A tryptophan, flanked by methionine and phenylalanine on neighbouring strands, marks this site on dihydrodipicolinate reductase from Rhodobacterales. A 68-residue, three-helix minibinder lays its first helix across these strands and an adjacent proline-rich loop.

Target sequence: MMWRSFLIGLLFLATPLQAQSVKLQAHEIEVLLTGNTAVGAWDGAAYRQYFEADGTTIYAQEGARSALGQWRVDAGKDEYQSLWTGDAVWEGWYVMEWDGDFFWVSKTTPPTPFEIVEGQSLVAE

Starting binder: DEEEEEEFEELAEEQMKLHKKKEAFEKKHGKNDALDAAWKVLKDLVASGASQPKIRKAIRKAEAIAEQ

Predicted structure:
Amino acid sequence: MMWRSFLIGLLFLATPLQAQSVKLQAHEIEVLLTGNTAVGAWDGAAYRQYFEADGTTIYAQEGARSALGQWRVDAGKDEYQSLWTGDAVWEGWYVMEWDGDFFWVSKTTPPTPFEIVEGQSLVAE
Amino acid sequence: DEEEEEEFEELAEEQMKLHKKKEAFEKKHGKNDALDAAWKVLKDLVASGASQPKIRKAIRKAEAIAEQ
């Protein structure tokens, strides 16, 4: 009665070697970002970005002044959107998860990894 | 539209994998000028809305460096 264990072992050997990516739905993006801080790097420059529940966002970059903007989630597109002070056009981003990491995804930038820190954390400690 | 979106997501996933390979390479070997240049080419192609074949070629070039 040992052949059943062998067949189970074969199934595990056939599993994919790589994780699959997941595109977050709008409500998942809202839960992820609201009241929290994204931490990452753009073009090698470290940043932190806070997403306030009232639709305000604050972006802090190493060696620069903070930028202020608005953010929202478009439920019809499953898309994070931001409008920075002085700009006229909302920018849209998908959020994807792959191999335990989150990524900003757009058609005009390579996927860019970020982490979430709970709460407002605009200064690294 | 659906076919193009699927291809976009596949290319996004390949770029996520490349980013992880780049990070792993840099942790082991430090910064590398050739890898940085290949990454800049990829970023510029994506920003300019280059064709998916061109973007895929740039991904493979950067991967080849990061896998050394």

All structures and effects are computed predictions, with nothing measured in a laboratory. Each round changes only the binder, beginning from the best version so far, the working design.

Round 1 tests Met16Trp/Ala47Leu. Binder Met16 nestles among target Met96, Trp98, Phe103 and Pro111, while Ala47 grazes target Thr108. Predicted affinity is greatly reduced. No reliable pose emerges; tryptophan may be too bulky here, although the changes are not separated.

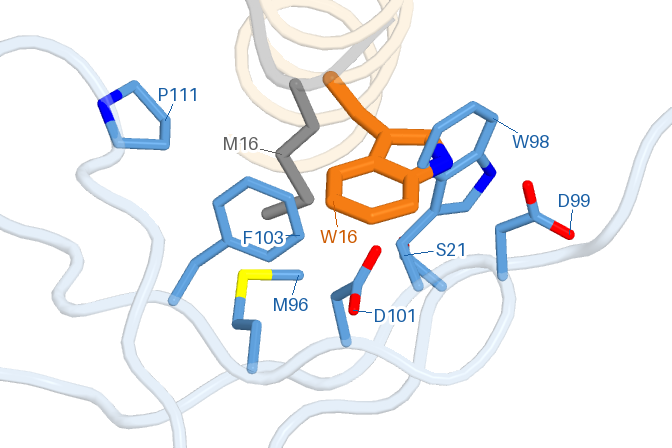
Met16Trp overlaid on the earlier pose, with the old side chain gray, the new one orange and target residues, including Trp98 and Phe103, blue. In every panel, a dashed line is a polar contact in that particular model; some don't hold up in repeat predictions, and the text doesn't count them.

Round 2 makes Gln15Val/Lys20Met in helix 1. The glutamine lies against target Pro110 and Pro111; the lysine touches target Trp98 and pairs with Asp101. The complex is expected to form far less readily. Valine keeps the proline contacts, and methionine meets target Trp98, Phe103 and Pro113. The lost salt bridge or valine's poor helix propensity may be responsible.

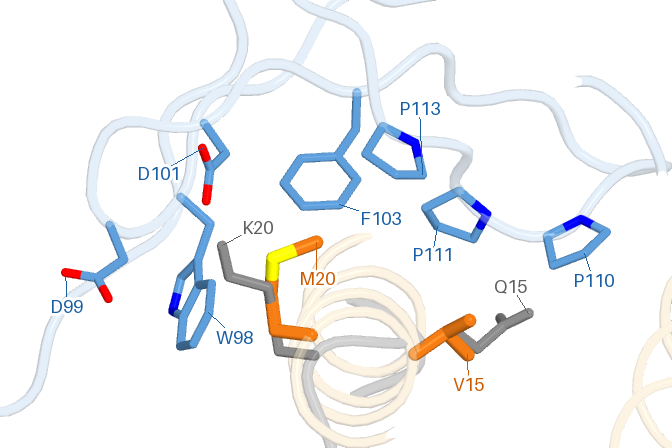
Gln15Val/Lys20Met with target Trp98, Asp101, Pro110 and Pro111.

Round 3, Glu13Arg/Gln15Ile, replaces the same glutamine and a glutamate that hydrogen-bonds to target Ser21 and touches Trp98. The pair impairs predicted binding. Isoleucine retains the proline contacts, but arginine merely rests against Ser21, suggesting a cost from the missing hydrogen bond or from beta-branching at position 15.

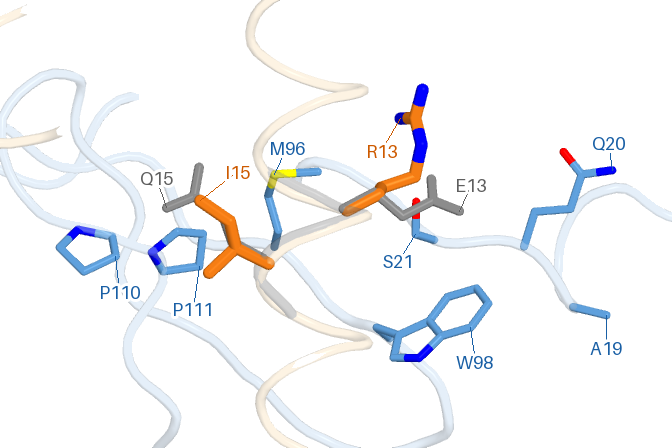
Glu13Arg/Gln15Ile with target Ser21, Trp98, Pro110 and Pro111.

Round 4 combines Glu9Gln/Gln15Val, replacing a salt-bridge partner of target Lys23 along with the proline-facing glutamine. Computed affinity is reduced. Binder Gln9 hydrogen-bonds to target Ser21 and touches Met96, while valine loses target Pro110. The new contacts apparently fail to offset the lost ion pair or the valine substitution.

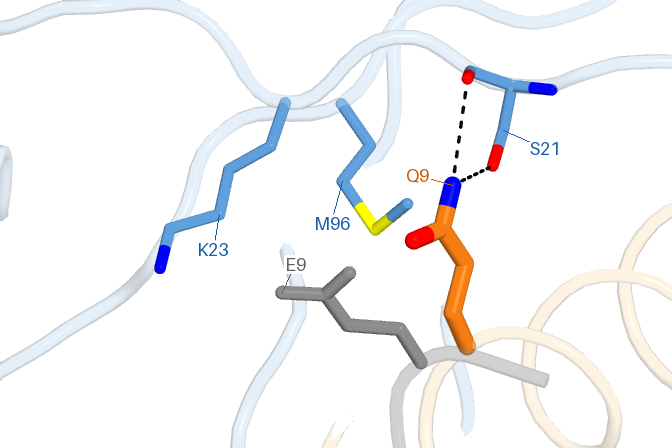
Glu9Gln with target Ser21, Lys23 and Met96.

Round 5 introduces Glu5Arg/Phe8Lys early in helix 1. The glutamate pairs with target Lys23, and the phenylalanine sits against target Tyr94, Val105, Ser106 and Lys107. The complex is predicted to form far less readily. The binder cannot be placed confidently, perhaps because arginine repels Lys23 or lysine brings charge into the ring's position.

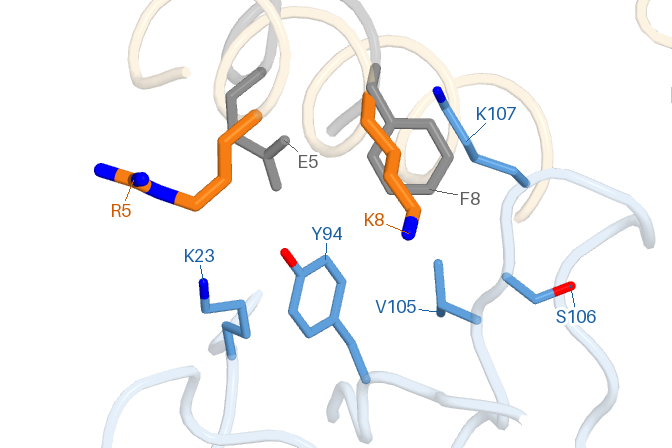
Glu5Arg/Phe8Lys with target Lys23, Tyr94 and Val105.

Round 6 tests Phe8Met/Met16Tyr, at the positions facing target Tyr94 and Trp98, respectively. Swapped into the working design, these changes severely impair modelled binding. The pose is again uncertain. As in round 1, an aromatic ring may overfill position 16, though losing the ring at position 8 could contribute.

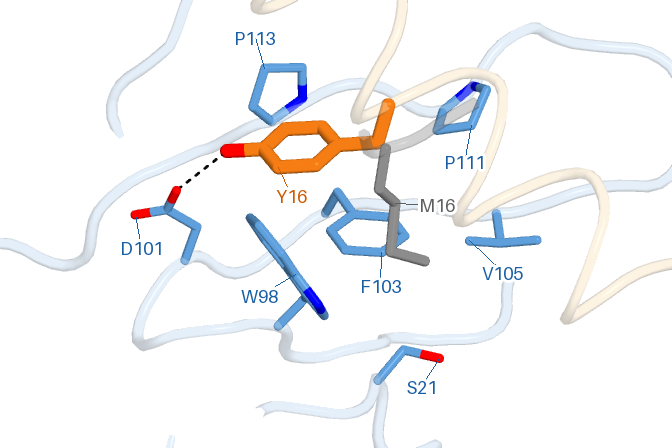
Met16Tyr with target Trp98, Phe103 and Pro111.

Round 7 makes Glu9Phe/Ala66Ile. The glutamate pairs with target Lys23; the alanine, in helix 3, has no lasting target contact. Predicted affinity improves, and both changes enter the working design. Binder Phe9 lies against target Lys23, Tyr94 and Met96. Covering this largely nonpolar patch probably outweighs the salt bridge, although a contribution from Ile66 cannot be excluded.

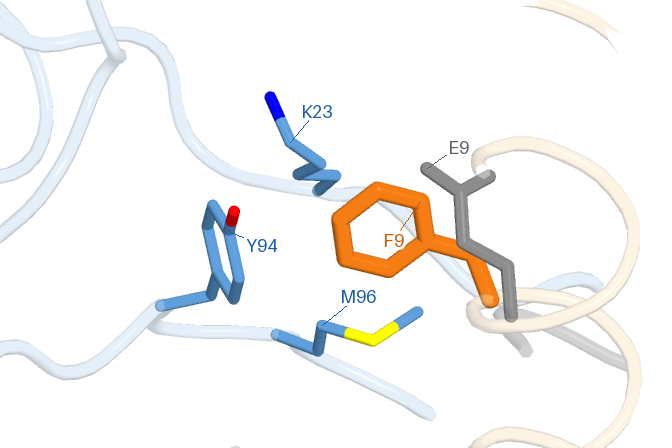
Glu9Phe with target Lys23, Tyr94 and Met96.

Round 8 applies Glu13Pro/His19Ile. The glutamate hydrogen-bonds to target Ser21, and the histidine touches target Pro113. The complex is expected to form far less readily. Isoleucine keeps its contact, but proline only brushes target Ser21 and Trp98, giving up the hydrogen bond and probably distorting helix 1.

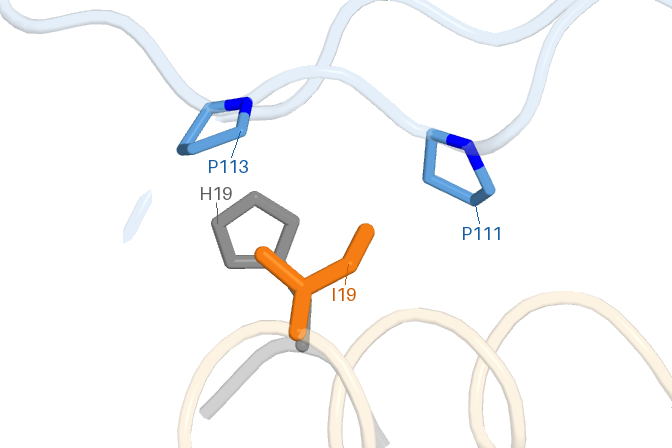
His19Ile with target Pro111 and Pro113.

Round 9 introduces Gly49Glu/Ala58Gln, in a loop and helix 3, where neither original residue steadily touches the target. The pair boosts predicted binding and is carried forward. Binder Glu49 reaches target Thr108, while binder Glu13 adds a hydrogen bond to the target's Ser21 backbone and regains Trp98. These contacts may explain the gain, but neither change can be credited alone.

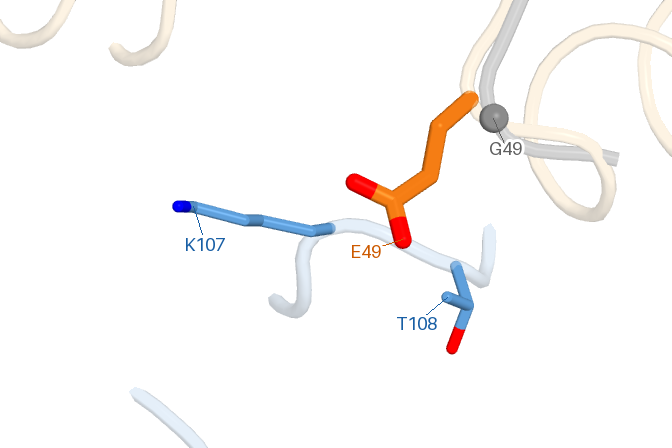
Gly49Glu with target Lys107 and Thr108.

Round 10 tests Phe8Met/Lys20Ala. The phenylalanine spans target Tyr94 and Val105 to Lys107; the lysine rests on target Trp98 and now pairs with Asp99 and Asp101. Computed affinity is reduced. Methionine keeps only Tyr94 and Lys107, and alanine only Trp98, so thinner packing and lost charge pairing are both plausible causes.

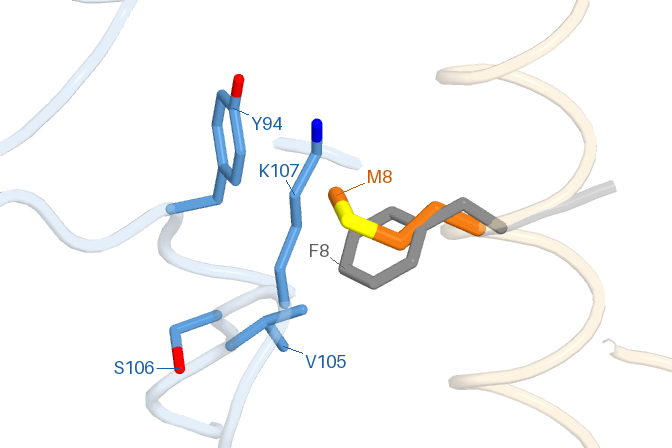
Phe8Met with target Tyr94, Val105, Ser106 and Lys107.

Round 11 makes Glu26Asp/Lys57Ala, at positions in helices 1 and 3 without persistent target contacts. The complex is predicted to form about as readily, and the working design stands. Neither new residue engages the target. Binder Lys20 loses its bridge to target Asp99, which therefore seems dispensable.

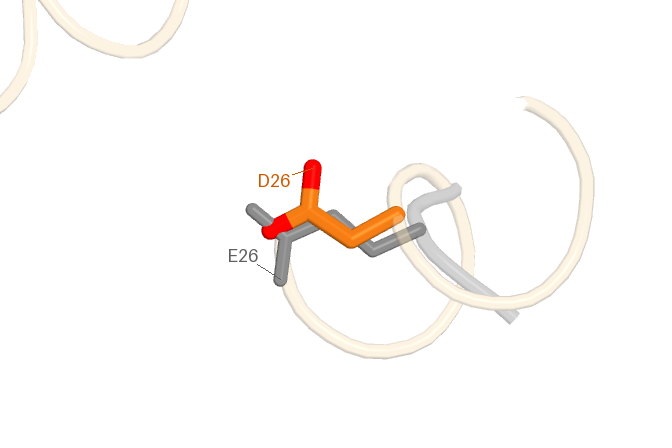
Glu26Asp, with no target residue near enough to draw.

Round 12 applies Gln15Met/Lys61Thr. The glutamine now touches only target Pro111, and the helix 3 lysine lies outside the interface. The pair leaves modelled binding essentially unaltered and is not retained. Methionine adds target Pro110, suggesting that an unbranched chain is tolerated here without evident benefit.

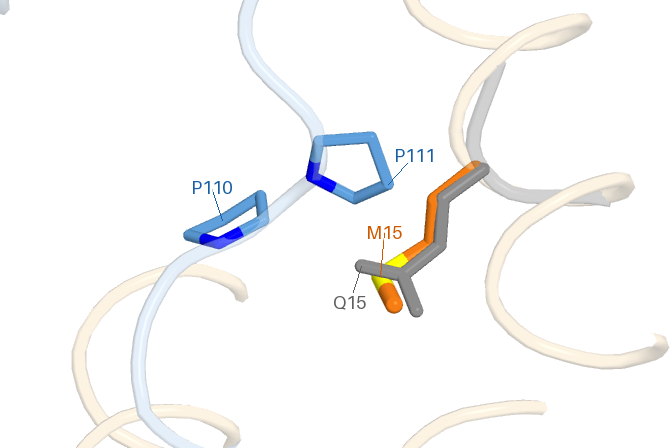
Gln15Met with target Pro110 and Pro111.

Round 13 introduces Ala12Trp/Glu49Trp. The alanine skims target Met96, Val105 and Pro111, and the glutamate touches target Thr108. Predicted affinity falls sharply. No dependable pose results; position 12 probably lacks room for tryptophan, though the loop change may also matter.

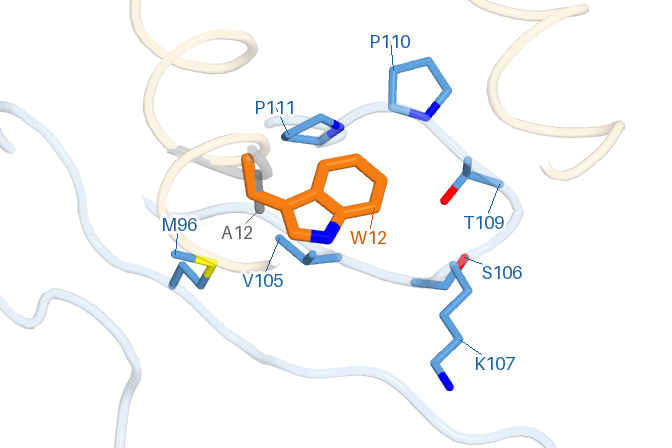
Ala12Trp with target Met96, Val105 and Pro111.

Round 14 tests Met16Ile/Lys17Val, replacing neighbours that both touch target Trp98. The complex is expected to form about as readily, so neither change is kept. Valine still meets Trp98, and isoleucine preserves methionine's contacts with target Met96, Trp98, Phe103 and Pro111. Position 16 thus appears to accept aliphatic chains of similar size.

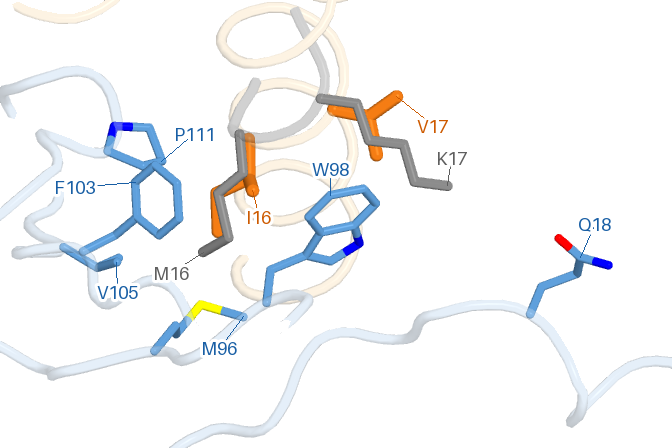
Met16Ile/Lys17Val with target Met96, Trp98 and Phe103.

Round 15 makes Phe9Ala/Ala12Leu. The phenylalanine covers target Lys23, Tyr94 and Met96, beside the lightly engaged alanine. These changes impair predicted binding. Binder Ala9 loses contact, Leu12 presses on target Met96, Val105 and Pro111, and binder Phe8 loses target Tyr94, Val105 and Ser106. Removing one ring and dislodging the other likely outweighs leucine's packing and new contacts elsewhere.

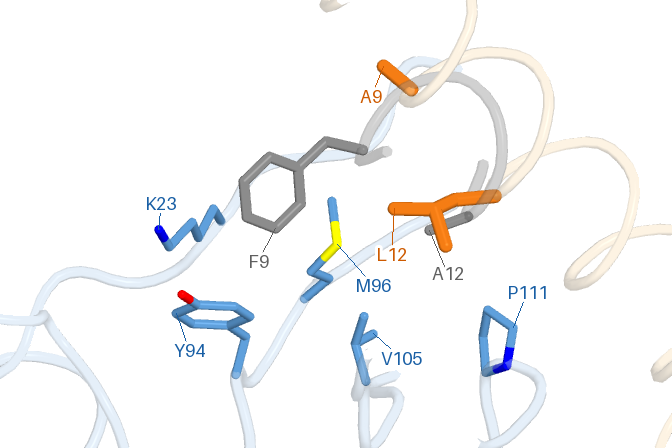
Phe9Ala/Ala12Leu with target Tyr94, Met96 and Val105.

Round 16 combines Gln15Met/Lys43Glu. The glutamine touches target Pro111; the helix 2 lysine pairs with target Asp43 and touches Pro110. Computed affinity is about unchanged, and the pair is set aside. Both new residues contact Pro110, and methionine retains Pro111. The salt bridge disappears, suggesting that it contributes little.

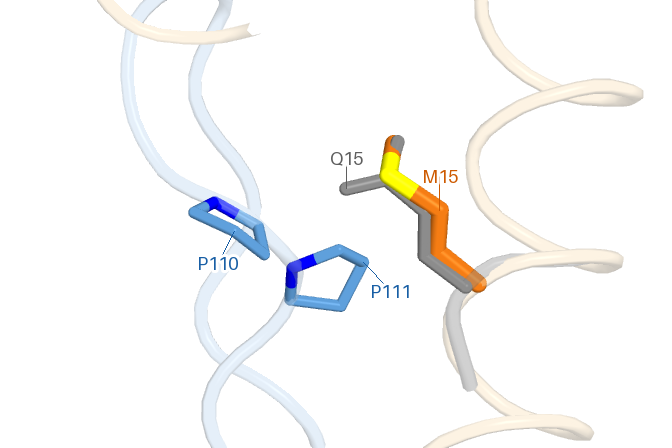
Gln15Met beside target Pro110 and Pro111.

Round 17 applies Phe9Leu/Glu23Arg. The phenylalanine covers target Lys23, Tyr94 and Met96, while the glutamate grazes target Pro113. The complex is predicted to form about as readily, leaving the working design in place. Arginine makes no stable contact, and leucine covers the same patch as phenylalanine, implying that nonpolar bulk matters more than aromaticity.

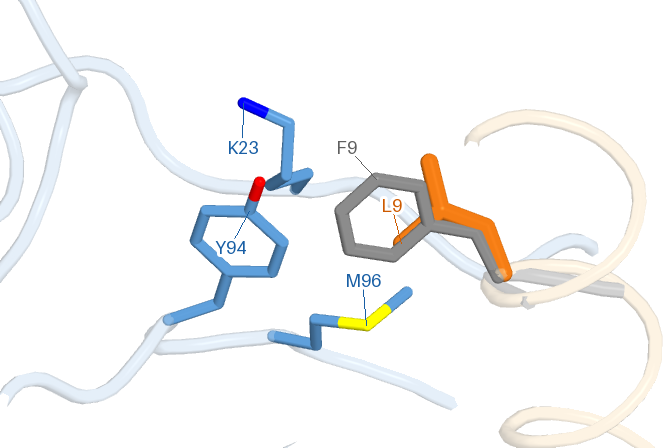
Phe9Leu with target Lys23, Tyr94 and Met96.

The best design overall carries Glu9Phe/Gly49Glu/Ala58Gln/Ala66Ile. Its interface is confidently modelled, and its predicted binding is far better than at the start.

Final binder: DEEEEEEFFELAEEQMKLHKKKEAFEKKHGKNDALDAAWKVLKDLVASEASQPKIRKQIRKAEAIIEQ

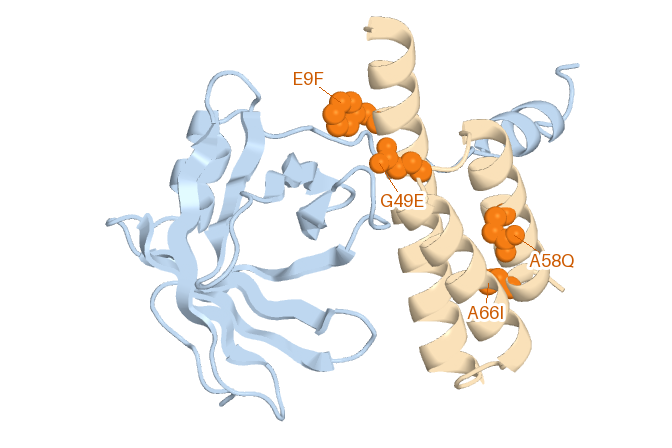
The final complex, with the target pale blue, the binder pale orange and side chains differing from the start as orange spheres.

For this target, the predictions favor an unbroken helix with a nonpolar face of the right size, although paired changes make each preference an inference. The binder does best with phenylalanine at position 8 and phenylalanine or leucine at 9, around target Tyr94; a small residue at 12; and methionine or isoleucine at 16, against target Trp98 and Phe103. Around that core, they favor binder Glu13 bonding to target Ser21, an unbranched glutamine or methionine at 15, Lys20 pairing with target Asp101, and possibly Glu49 beside target Thr108. They disfavor large aromatics at binder positions 12 and 16, beta-branching at 15, proline or arginine at 13, lysine at 8, alanine at 9 and loss of the positive charge at 20.